Editing a minibinder against a transposase family protein

The surface this binder covers is a stretch of exposed beta strands and the loops beside them, rich in arginine and dotted with aromatic rings. It belongs to a transposase family protein, possibly just one domain of it, and the binder is a 75-residue miniprotein. All structures and binding changes here are computed predictions, and none was observed in an experiment.

Target sequence: MVPVGEEQRIWDLVWPDVDGVVVDGVEVVEDTVSIDVHAGQRATVCPACGMEASRVHSTYRRRLADRPIGGRRVVLRLMVRRFFCDNSACKRRTVAEQVEHLTTPYRHRTPAVARMVQAIGLAVGGRAGARLANYLPLRASRDVILREVRRLPDPPSGQVTVLGIDEFAFRRGATYGTVLI

Starting binder: DYDYEEILEAKPKKINDEIEYLFKLKIGNYLIELKVYVKGRKYRIYIYVDEDDMPDDKLMDVVSKVIDKKILPLV

Folding the sequences together gives this model.
Amino acid sequence: MVPVGEEQRIWDLVWPDVDGVVVDGVEVVEDTVSIDVHAGQRATVCPACGMEASRVHSTYRRRLADRPIGGRRVVLRLMVRRFFCDNSACKRRTVAEQVEHLTTPYRHRTPAVARMVQAIGLAVGGRAGARLANYLPLRASRDVILREVRRLPDPPSGQVTVLGIDEFAFRRGATYGTVLI
Amino acid sequence: DYDYEEILEAKPKKINDEIEYLFKLKIGNYLIELKVYVKGRKYRIYIYVDEDDMPDDKLMDVVSKVIDKKILPLV
């Protein structure tokens, strides 16, 4: 068992771009590392009115998949607080805190994993990408991989985009600078 | 917006020096579990939603309104 102070130091080394996160605990079960975390700041800023919000309304847990470590899947269990917006002139009653570089609305994967999944899809396509992901291990189905690749911006006019094509043989003869399955 | 449909359970349970209220709500197609811990005039609220149902900020805004208008008066 790692003391809490050591868990925080390891977090800071492995997630250097994520500021203000406090590690509450780490659990390892079989092939999964679960890391309980929360934002350490006492307040947030209301996105509608810009005023500081520090009075906690409620708390909920958000699950995020992160990059695998040492052959194990990583799951972050982030406690997210909603704060009252106490500005009587503001239309919002409550606001959710966000953690830069860790959370994105509607996403169940960290930005780092999303980029990894995109890179896999671009390099080898959806089917082979899903096999590679399973080896890492990373939970990313063929459909997830193709969806993440589709979020890439379209290239300049006249270039082929990766639009969920999964068959390398379908795109044989493509230039080396293009991921075509 | 989401319909507030029903409170499925509201059973108090004393835990140490707090009272724990467990509420189960159905809002649209979402099942929401609330744990409200009350000590005197202070409370702490935890919201549980199946993350596979991909809850968003709009749902959580609705849940917060339901808490304020329907749940807290019961505690």
């Amino acid at each position: 068992m790692v003391p809490v102070g050591e868990e925080q130091r390891i977090w800071d080394l492995v997630w250097p771009d994520v500021d203000g996160v406090v590690v509450d605990g780490v659990e390892v079960v079989e092939d999964t590392v679960s890391i309980d975390v929360h934002a350490g700041q006492r307040a947030t800023v209301c996105p509608a009115c810009g005023m500081e919000a520090s009075r906690v309304h409620s708390t909920y847990r958000r699950r995020l998949a992160d990059r695998p470590i040492g052959g194990r899947r990583v799951v972050l269990r982030l406690m997210v607080r909603r704060f009252f917006c106490d500005n009587s002139a503001c239309k919002r009653r409550t606001v959710a805190e966000q953690v830069e570089h860790l959370t994105t609305p509607y996403r169940h994967r960290t930005p780092a994993v999303a980029r990894m999944v995109q890179a896999i899809g671009l390099a080898v396509g959806g089917r082979a990408g899903a096999r590679l992901a399973n080896y890492l291990p990373l939970r990313a189905s063929r459909d997830v991989i193709l969806r993440e690749v589709r979020r890439l911006p379209d290239p300049p006019s006249g270039q082929v985009t990766v639009l969920g094509i999964d068959e390398f043989a379908f795109r044989r003869g493509a230039t080396y600078g293009t991921v075509l399955i | 917006d989401y319909d507030y449909e029903e409170i499925l359970e509201a059973k108090p349970k004393k835990i140490n020096d707090e009272i724990e209220y467990l509420f189960k709500l159905k809002i649209g197609n979402y099942l929401i579990e609330l744990k409200v811990y009350v000590k005197g005039r202070k409370y702490r609220i935890y919201i549980y939603v199946d993350e596979d149902d991909m809850p968003d900020d709009k749902l959580m805004d609705v849940v917060s309104k339901v808490i304020d208008k329907k749940i807290l008066p019961l505690v």

In the starting model, the binder's fifth strand lay along a target strand, with I45 and I47 making backbone hydrogen bonds to target T59. A binder loop passed target R63, H108 and Y106, and the helix after it ran across target Y60, R82, H57 and R93. Each variant below was made from the best design so far, called the parent, and compared with it.

The first variant combined I47->L and D56->E. Strand residue I47 had rested against target S58 and paired with T59, while loop residue D56 lay against target Y106. The predicted interface was worse than the parent's. The model could not place this binder with confidence, so neither edit can be singled out, though leucine lacks the beta branching that suits isoleucine to a strand.

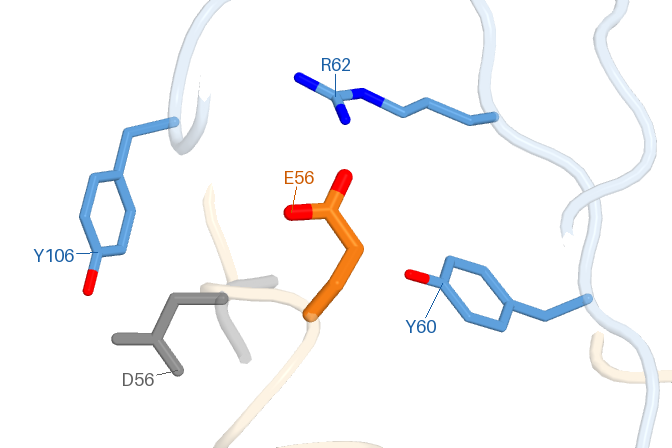
D56->E overlaid on the parent's pose near target Y60, R62 and Y106, with the old side chain gray, the new one orange and target residues blue. These views use one predicted model apiece and draw its polar contacts as dashes; a bond that most other predictions lack is treated as absent in the text.

Next came M54->L in the loop and D61->E in the helix. M54 had touched target H108, and D61 had formed salt bridges with target R82 and R92. When the pair was modeled, the complex was about as stable as before. L54 leaned on target R63 instead, and E61 kept only the R92 bridge. Binder M60 lost touch with target R82, while binder D57 gained a hydrogen bond to the backbone of target Y106, so gains and losses may have canceled.

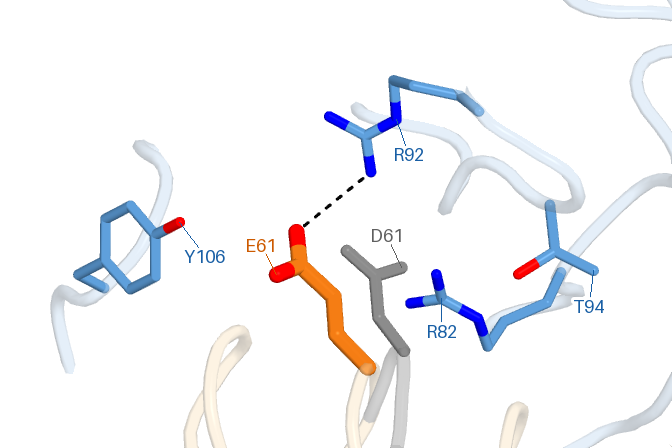
D61->E with target R82, R92, T94 and Y106.

D57->E and L72->F changed opposite ends of the helix. D57 had only grazed target Y60, R82, A96, Q98 and Y106, and L72 had no consistent partner. Carrying both, the design was predicted to be a far stronger binder, and it became the parent. E57 formed a salt bridge with target R62, hydrogen-bonded to Q98 and the Y106 backbone, and lay against Y106. F72 settled against target H57 and F84. Elsewhere, binder E51 picked up a salt bridge to target R61, and binder S64 met target R82. Both larger side chains seem to have spanned gaps, but the credit belongs to the pair.

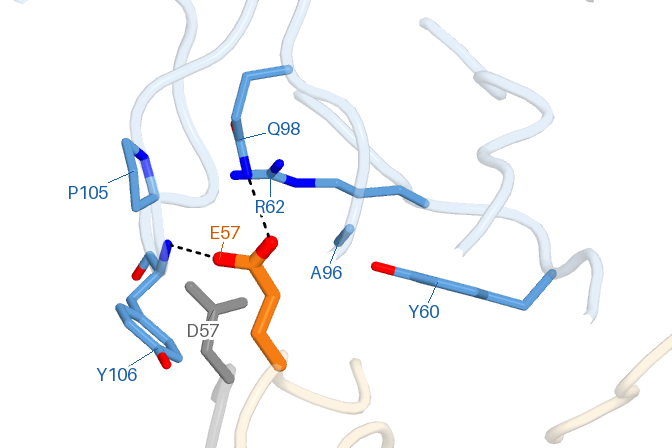
D57->E with target Y60, R62, A96, Q98, P105 and Y106.

E51->D shortened the loop residue that now bridged to target R61. The edit had essentially no predicted effect. D51 lost the bridge and merely brushed target R63, which suggests that this charge pair contributed little.

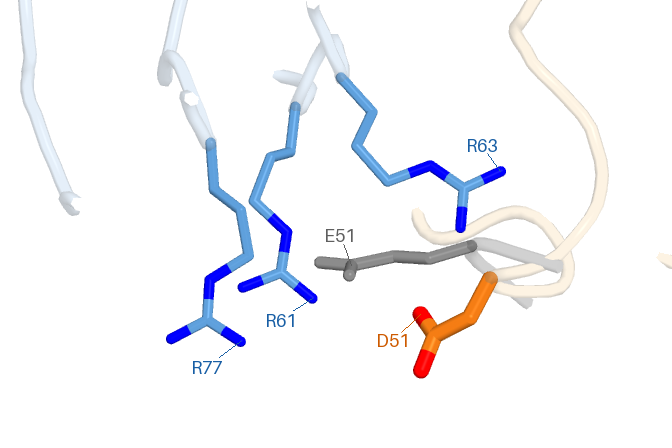
E51->D with target R61, R63 and R77.

E57->D and F72->T then shrank both helix residues, one engaged with target R62, Q98 and Y106, the other with target H57 and F84. The binder bearing them underperformed the parent in the model. D57 held on to target Y106 and hydrogen-bonded to target Y60, but no longer reached R62 or Q98. T72 found no lasting contact. Reach probably mattered at one or both positions.

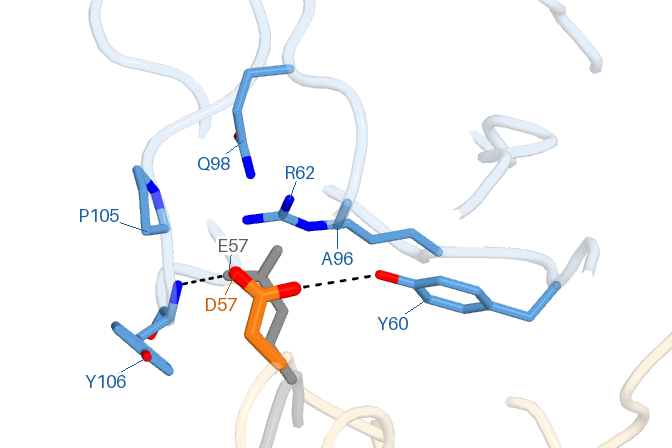
E57->D with target Y60, R62, A96, Q98, P105 and Y106.

K58->L replaced a lysine early in the helix that lay against target Y106. With this edit, the target was expected to find the binder a far looser partner. No reliable arrangement emerged for the complex. Lysine offers a long, flexible chain with a positive tip, both good company for a tyrosine ring, and leucine may have been unable to stand in.

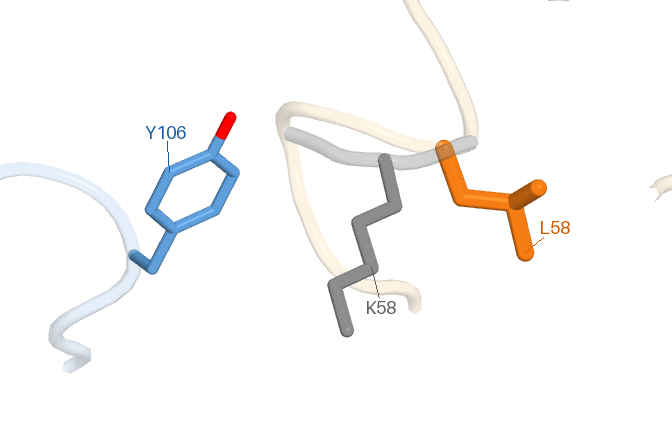
K58->L overlaid on the parent's pose beside target Y106.

I45->V was paired with M60->N. Strand residue I45 had touched target S58 and bonded to the T59 backbone, and helix residue M60 had rested on target Y60. The computed interface was far worse than the parent's, and the binder's position was uncertain. Both edits removed nonpolar surface, a plausible cause, although their shares cannot be separated.

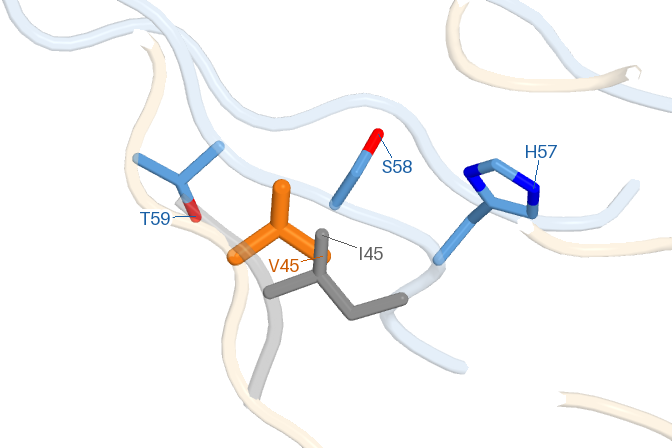
I45->V overlaid on the parent's pose near target H57, S58 and T59.

P55->E put an acid in the loop, where the proline had scarcely met target H108. When it was modeled, the complex was greatly destabilized. The binder shifted, E55 engaged target Y60, R62, Q98 and Y106, and binder E51 lost its bridge to target R61. The new contacts look attractive, but they largely duplicate those of binder E57 in the parent. The second glutamate may have competed for that site and pulled the binder out of position.

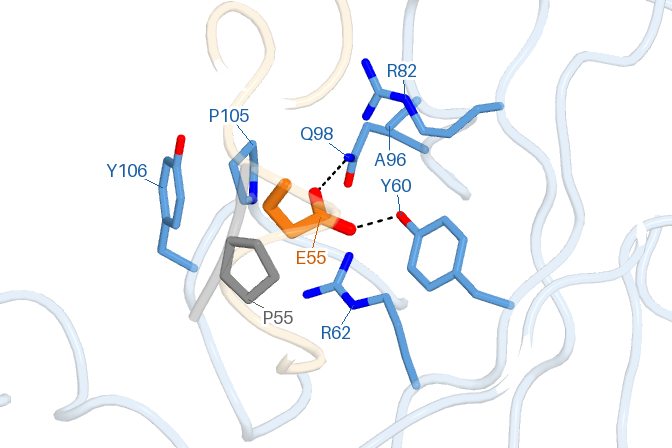
P55->E with target Y60, R62, Q98 and Y106, the parent overlaid on the variant's pose.

E51->D returned alongside E57->Q, altering the glutamates that bridged to target R61 and R62, respectively. Carrying these edits, the design was predicted to be a weaker binder than the parent. D51 had no stable partner, and Q57 kept its contacts with target Y106 but lost R62 and Q98. Binder D61 also lost a bridge to target R92, while binder D52 gained a backbone hydrogen bond to target R63. Since E51->D alone had been neutral, the likely cause was the missing charge at binder position 57, glutamine being about as long as glutamate.

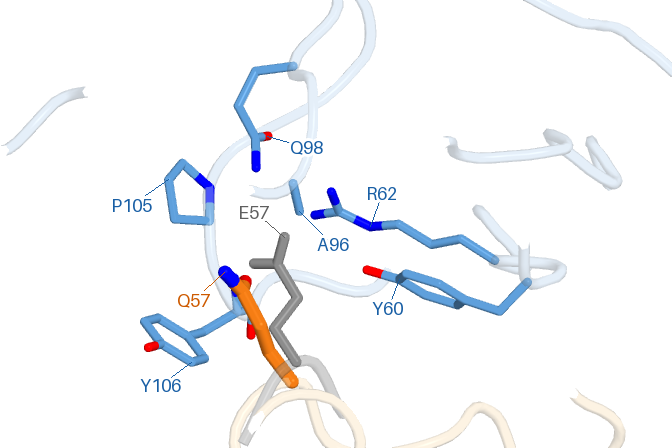
E57->Q with target Y60, R62, A96, Q98, P105 and Y106.

Y43->H changed a strand residue that had made only glancing contact with target V56, H57 and F84. The edit was computed to be favorable, and this variant became the parent. H43 hydrogen-bonded to the backbone of target H57 and sat against target F84. The smaller ring apparently placed a nitrogen where it could bond, adding a polar link beside the paired strands.

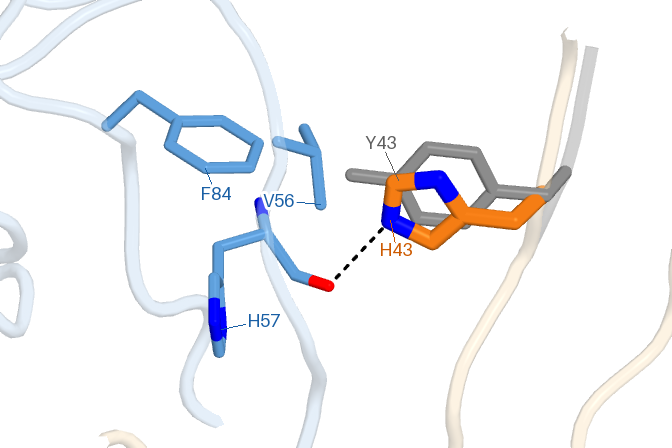
Y43->H with target V56, H57 and F84.

P55->V revisited the loop proline at the fringe of target H108. In the model, the binder bearing it performed like the parent. V55 only skimmed target R61 and H108, and binder D53 came to rest on target R63. Proline itself therefore seems dispensable, which suggests that the earlier trouble here came from the glutamate.

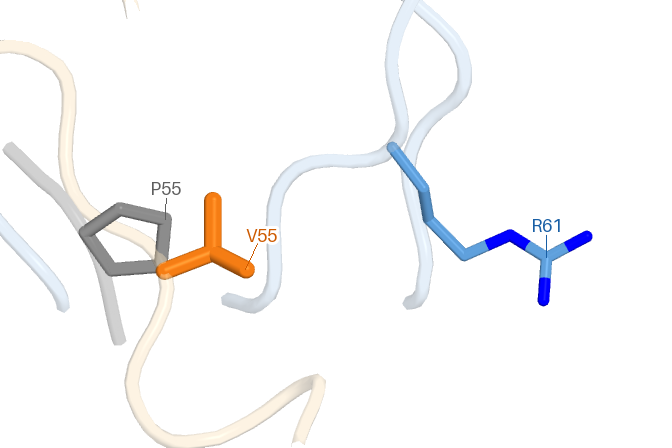
P55->V with target R61.

Y46->Q was combined with K58->L. Strand residue Y46 had lain against target T59, and K58 against target Y106. With both built in, the binder was predicted to be a far looser partner, and it could not be positioned reliably. K58->L had done as much by itself in the previous parent, so this variant says little about Y46.

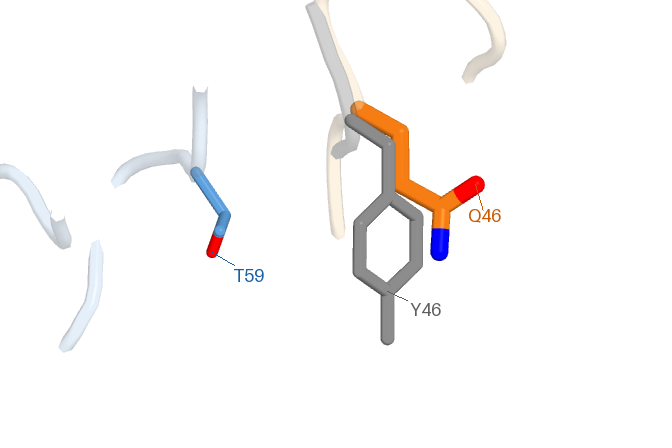
Y46->Q overlaid on the parent's pose beside target T59.

D68->E lengthened a helix residue that hydrogen-bonded to target H57 and both touched and formed a salt bridge with target R93. The modeled interface was worse than the parent's. E68 kept the bond and the bridge but leaned on H57 instead of R93, and binder I47 lost contact with target Y60. Aspartate already reached its partners, so the extra carbon may have disturbed the fit nearby.

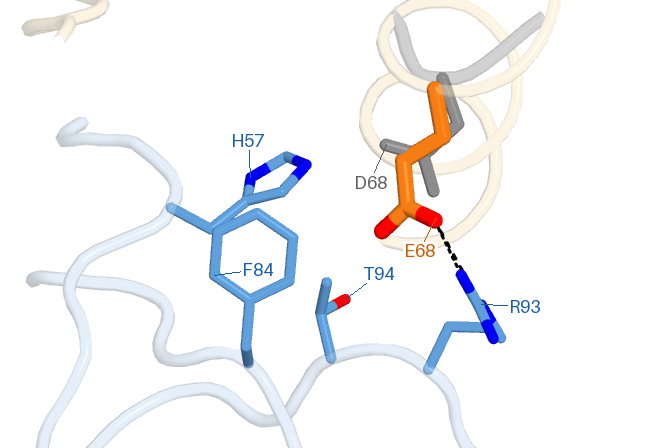
D68->E with target H57, F84, R93 and T94.

M60->F put a ring in place of the helix methionine that rested on target Y60. When it was modeled, the complex was stabilized, and the variant took over as parent. F60 touched the same tyrosine, binder D61 gained contact with target Y106, and binder E57 gave up its bond to target Q98. Those contacts do not clearly explain the gain, though a rigid aromatic ring may fit against tyrosine better than a flexible methionine does.

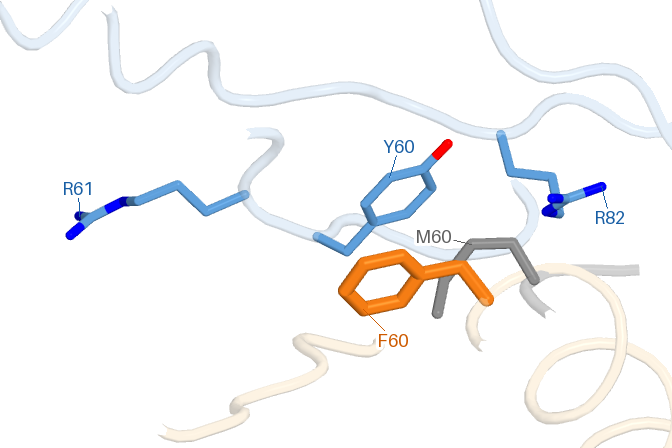
M60->F with target Y60, R61 and R82.

D68->E was then tried with F72->L. D68 had engaged target H57 and R93, and F72 had covered target H57 and F84. Carrying both, the design was predicted to be a far weaker binder. E68 kept its polar links, but L72 had no dependable contact and the binder moved. Despite new contacts with target M79, R62 and R63, binder H43 lost both its partners and binder I47 left target Y60. D68->E alone had cost less in the previous parent, so losing the ring probably added to the damage.

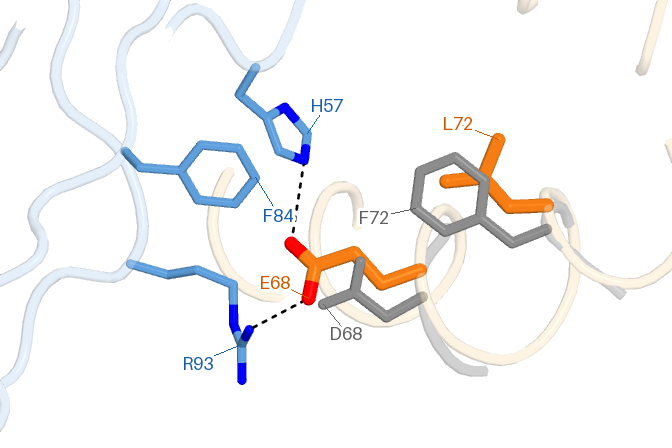
D68->E and F72->L with target H57, F84 and R93, the parent overlaid on the variant's pose.

K58->D reversed the charge of the lysine lying against target Y106. The edit was strongly unfavorable in the prediction. D58 formed a salt bridge with target R92 as the binder slid to a different position. Binder Y46 and E51 made new contacts, but H43 lost target H57 and F84, and E51 lost target R61. With both leucine and aspartate faring badly, the lysine's fit against Y106 may help hold the binder in place.

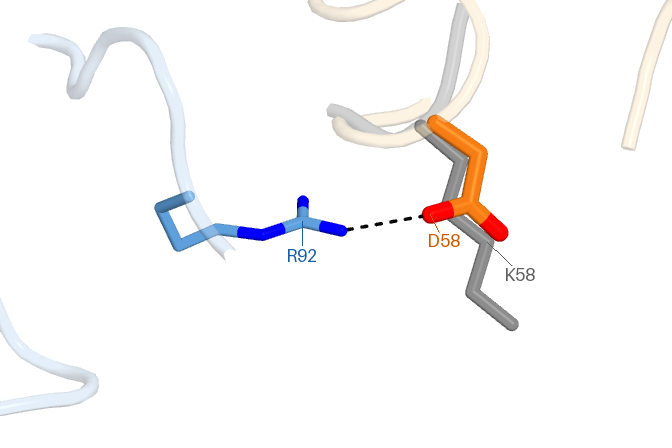
K58->D with target R92, the parent overlaid on the variant's pose.

D61->Y replaced a helix aspartate that bridged to target R82 and both touched and hydrogen-bonded to target Y106. The binder bearing it fell far short of the parent in the model. Y61 lay against target R93 instead, and binder I47, E57 and S64 lost their packing against target Y60, R62 and R82, respectively. Glutamate had been tolerated here in an earlier pair, so the position probably needs an acid, has no room for a ring, or both.

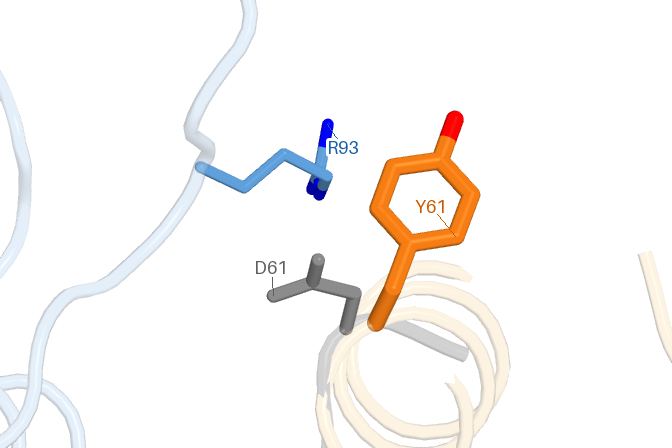
D61->Y with target R93, the parent overlaid on the variant's pose.

The best design overall carried Y43->H, D57->E, M60->F and L72->F. It was predicted to bind far better than the starting design, with a confidently modeled interface.

Final binder: DYDYEEILEAKPKKINDEIEYLFKLKIGNYLIELKVYVKGRKHRIYIYVDEDDMPDEKLFDVVSKVIDKKIFPLV

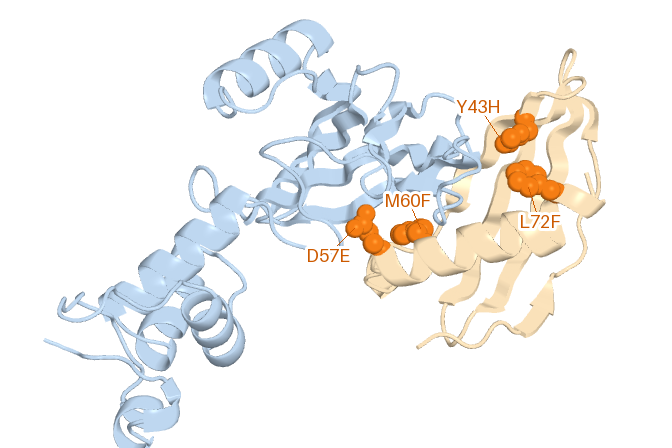
The whole final complex, with the target pale blue, the binder pale orange and the side chains that differ from the start as orange spheres.

For this target, the predictions favor a binder strand paired with target T59, with histidine at binder position 43 bonding to the backbone of target H57. Binder I45, Y46 and I47 line that strand, though none was edited alone. Along the helix, the predictions favor phenylalanine at 60 against target Y60 and, on the evidence of paired edits, at 72 against target H57 and F84. They also favor well-placed charges: glutamate at 57 to reach target R62, lysine at 58 beside target Y106, an acid at 61 near target R82, and the shorter aspartate at 68 for target H57 and R93.

The loop was more forgiving, accepting aspartate at 51 and valine at 55. The predictions argue against smaller or neutral replacements for binder E57, less nonpolar bulk at 60 or 72, a bulky ring at 61, and replacing K58. They also argue against adding acids simply because the target is rich in arginine: at binder positions 55 and 58, a new acid found a salt bridge, but the binder shifted and predicted binding fell sharply.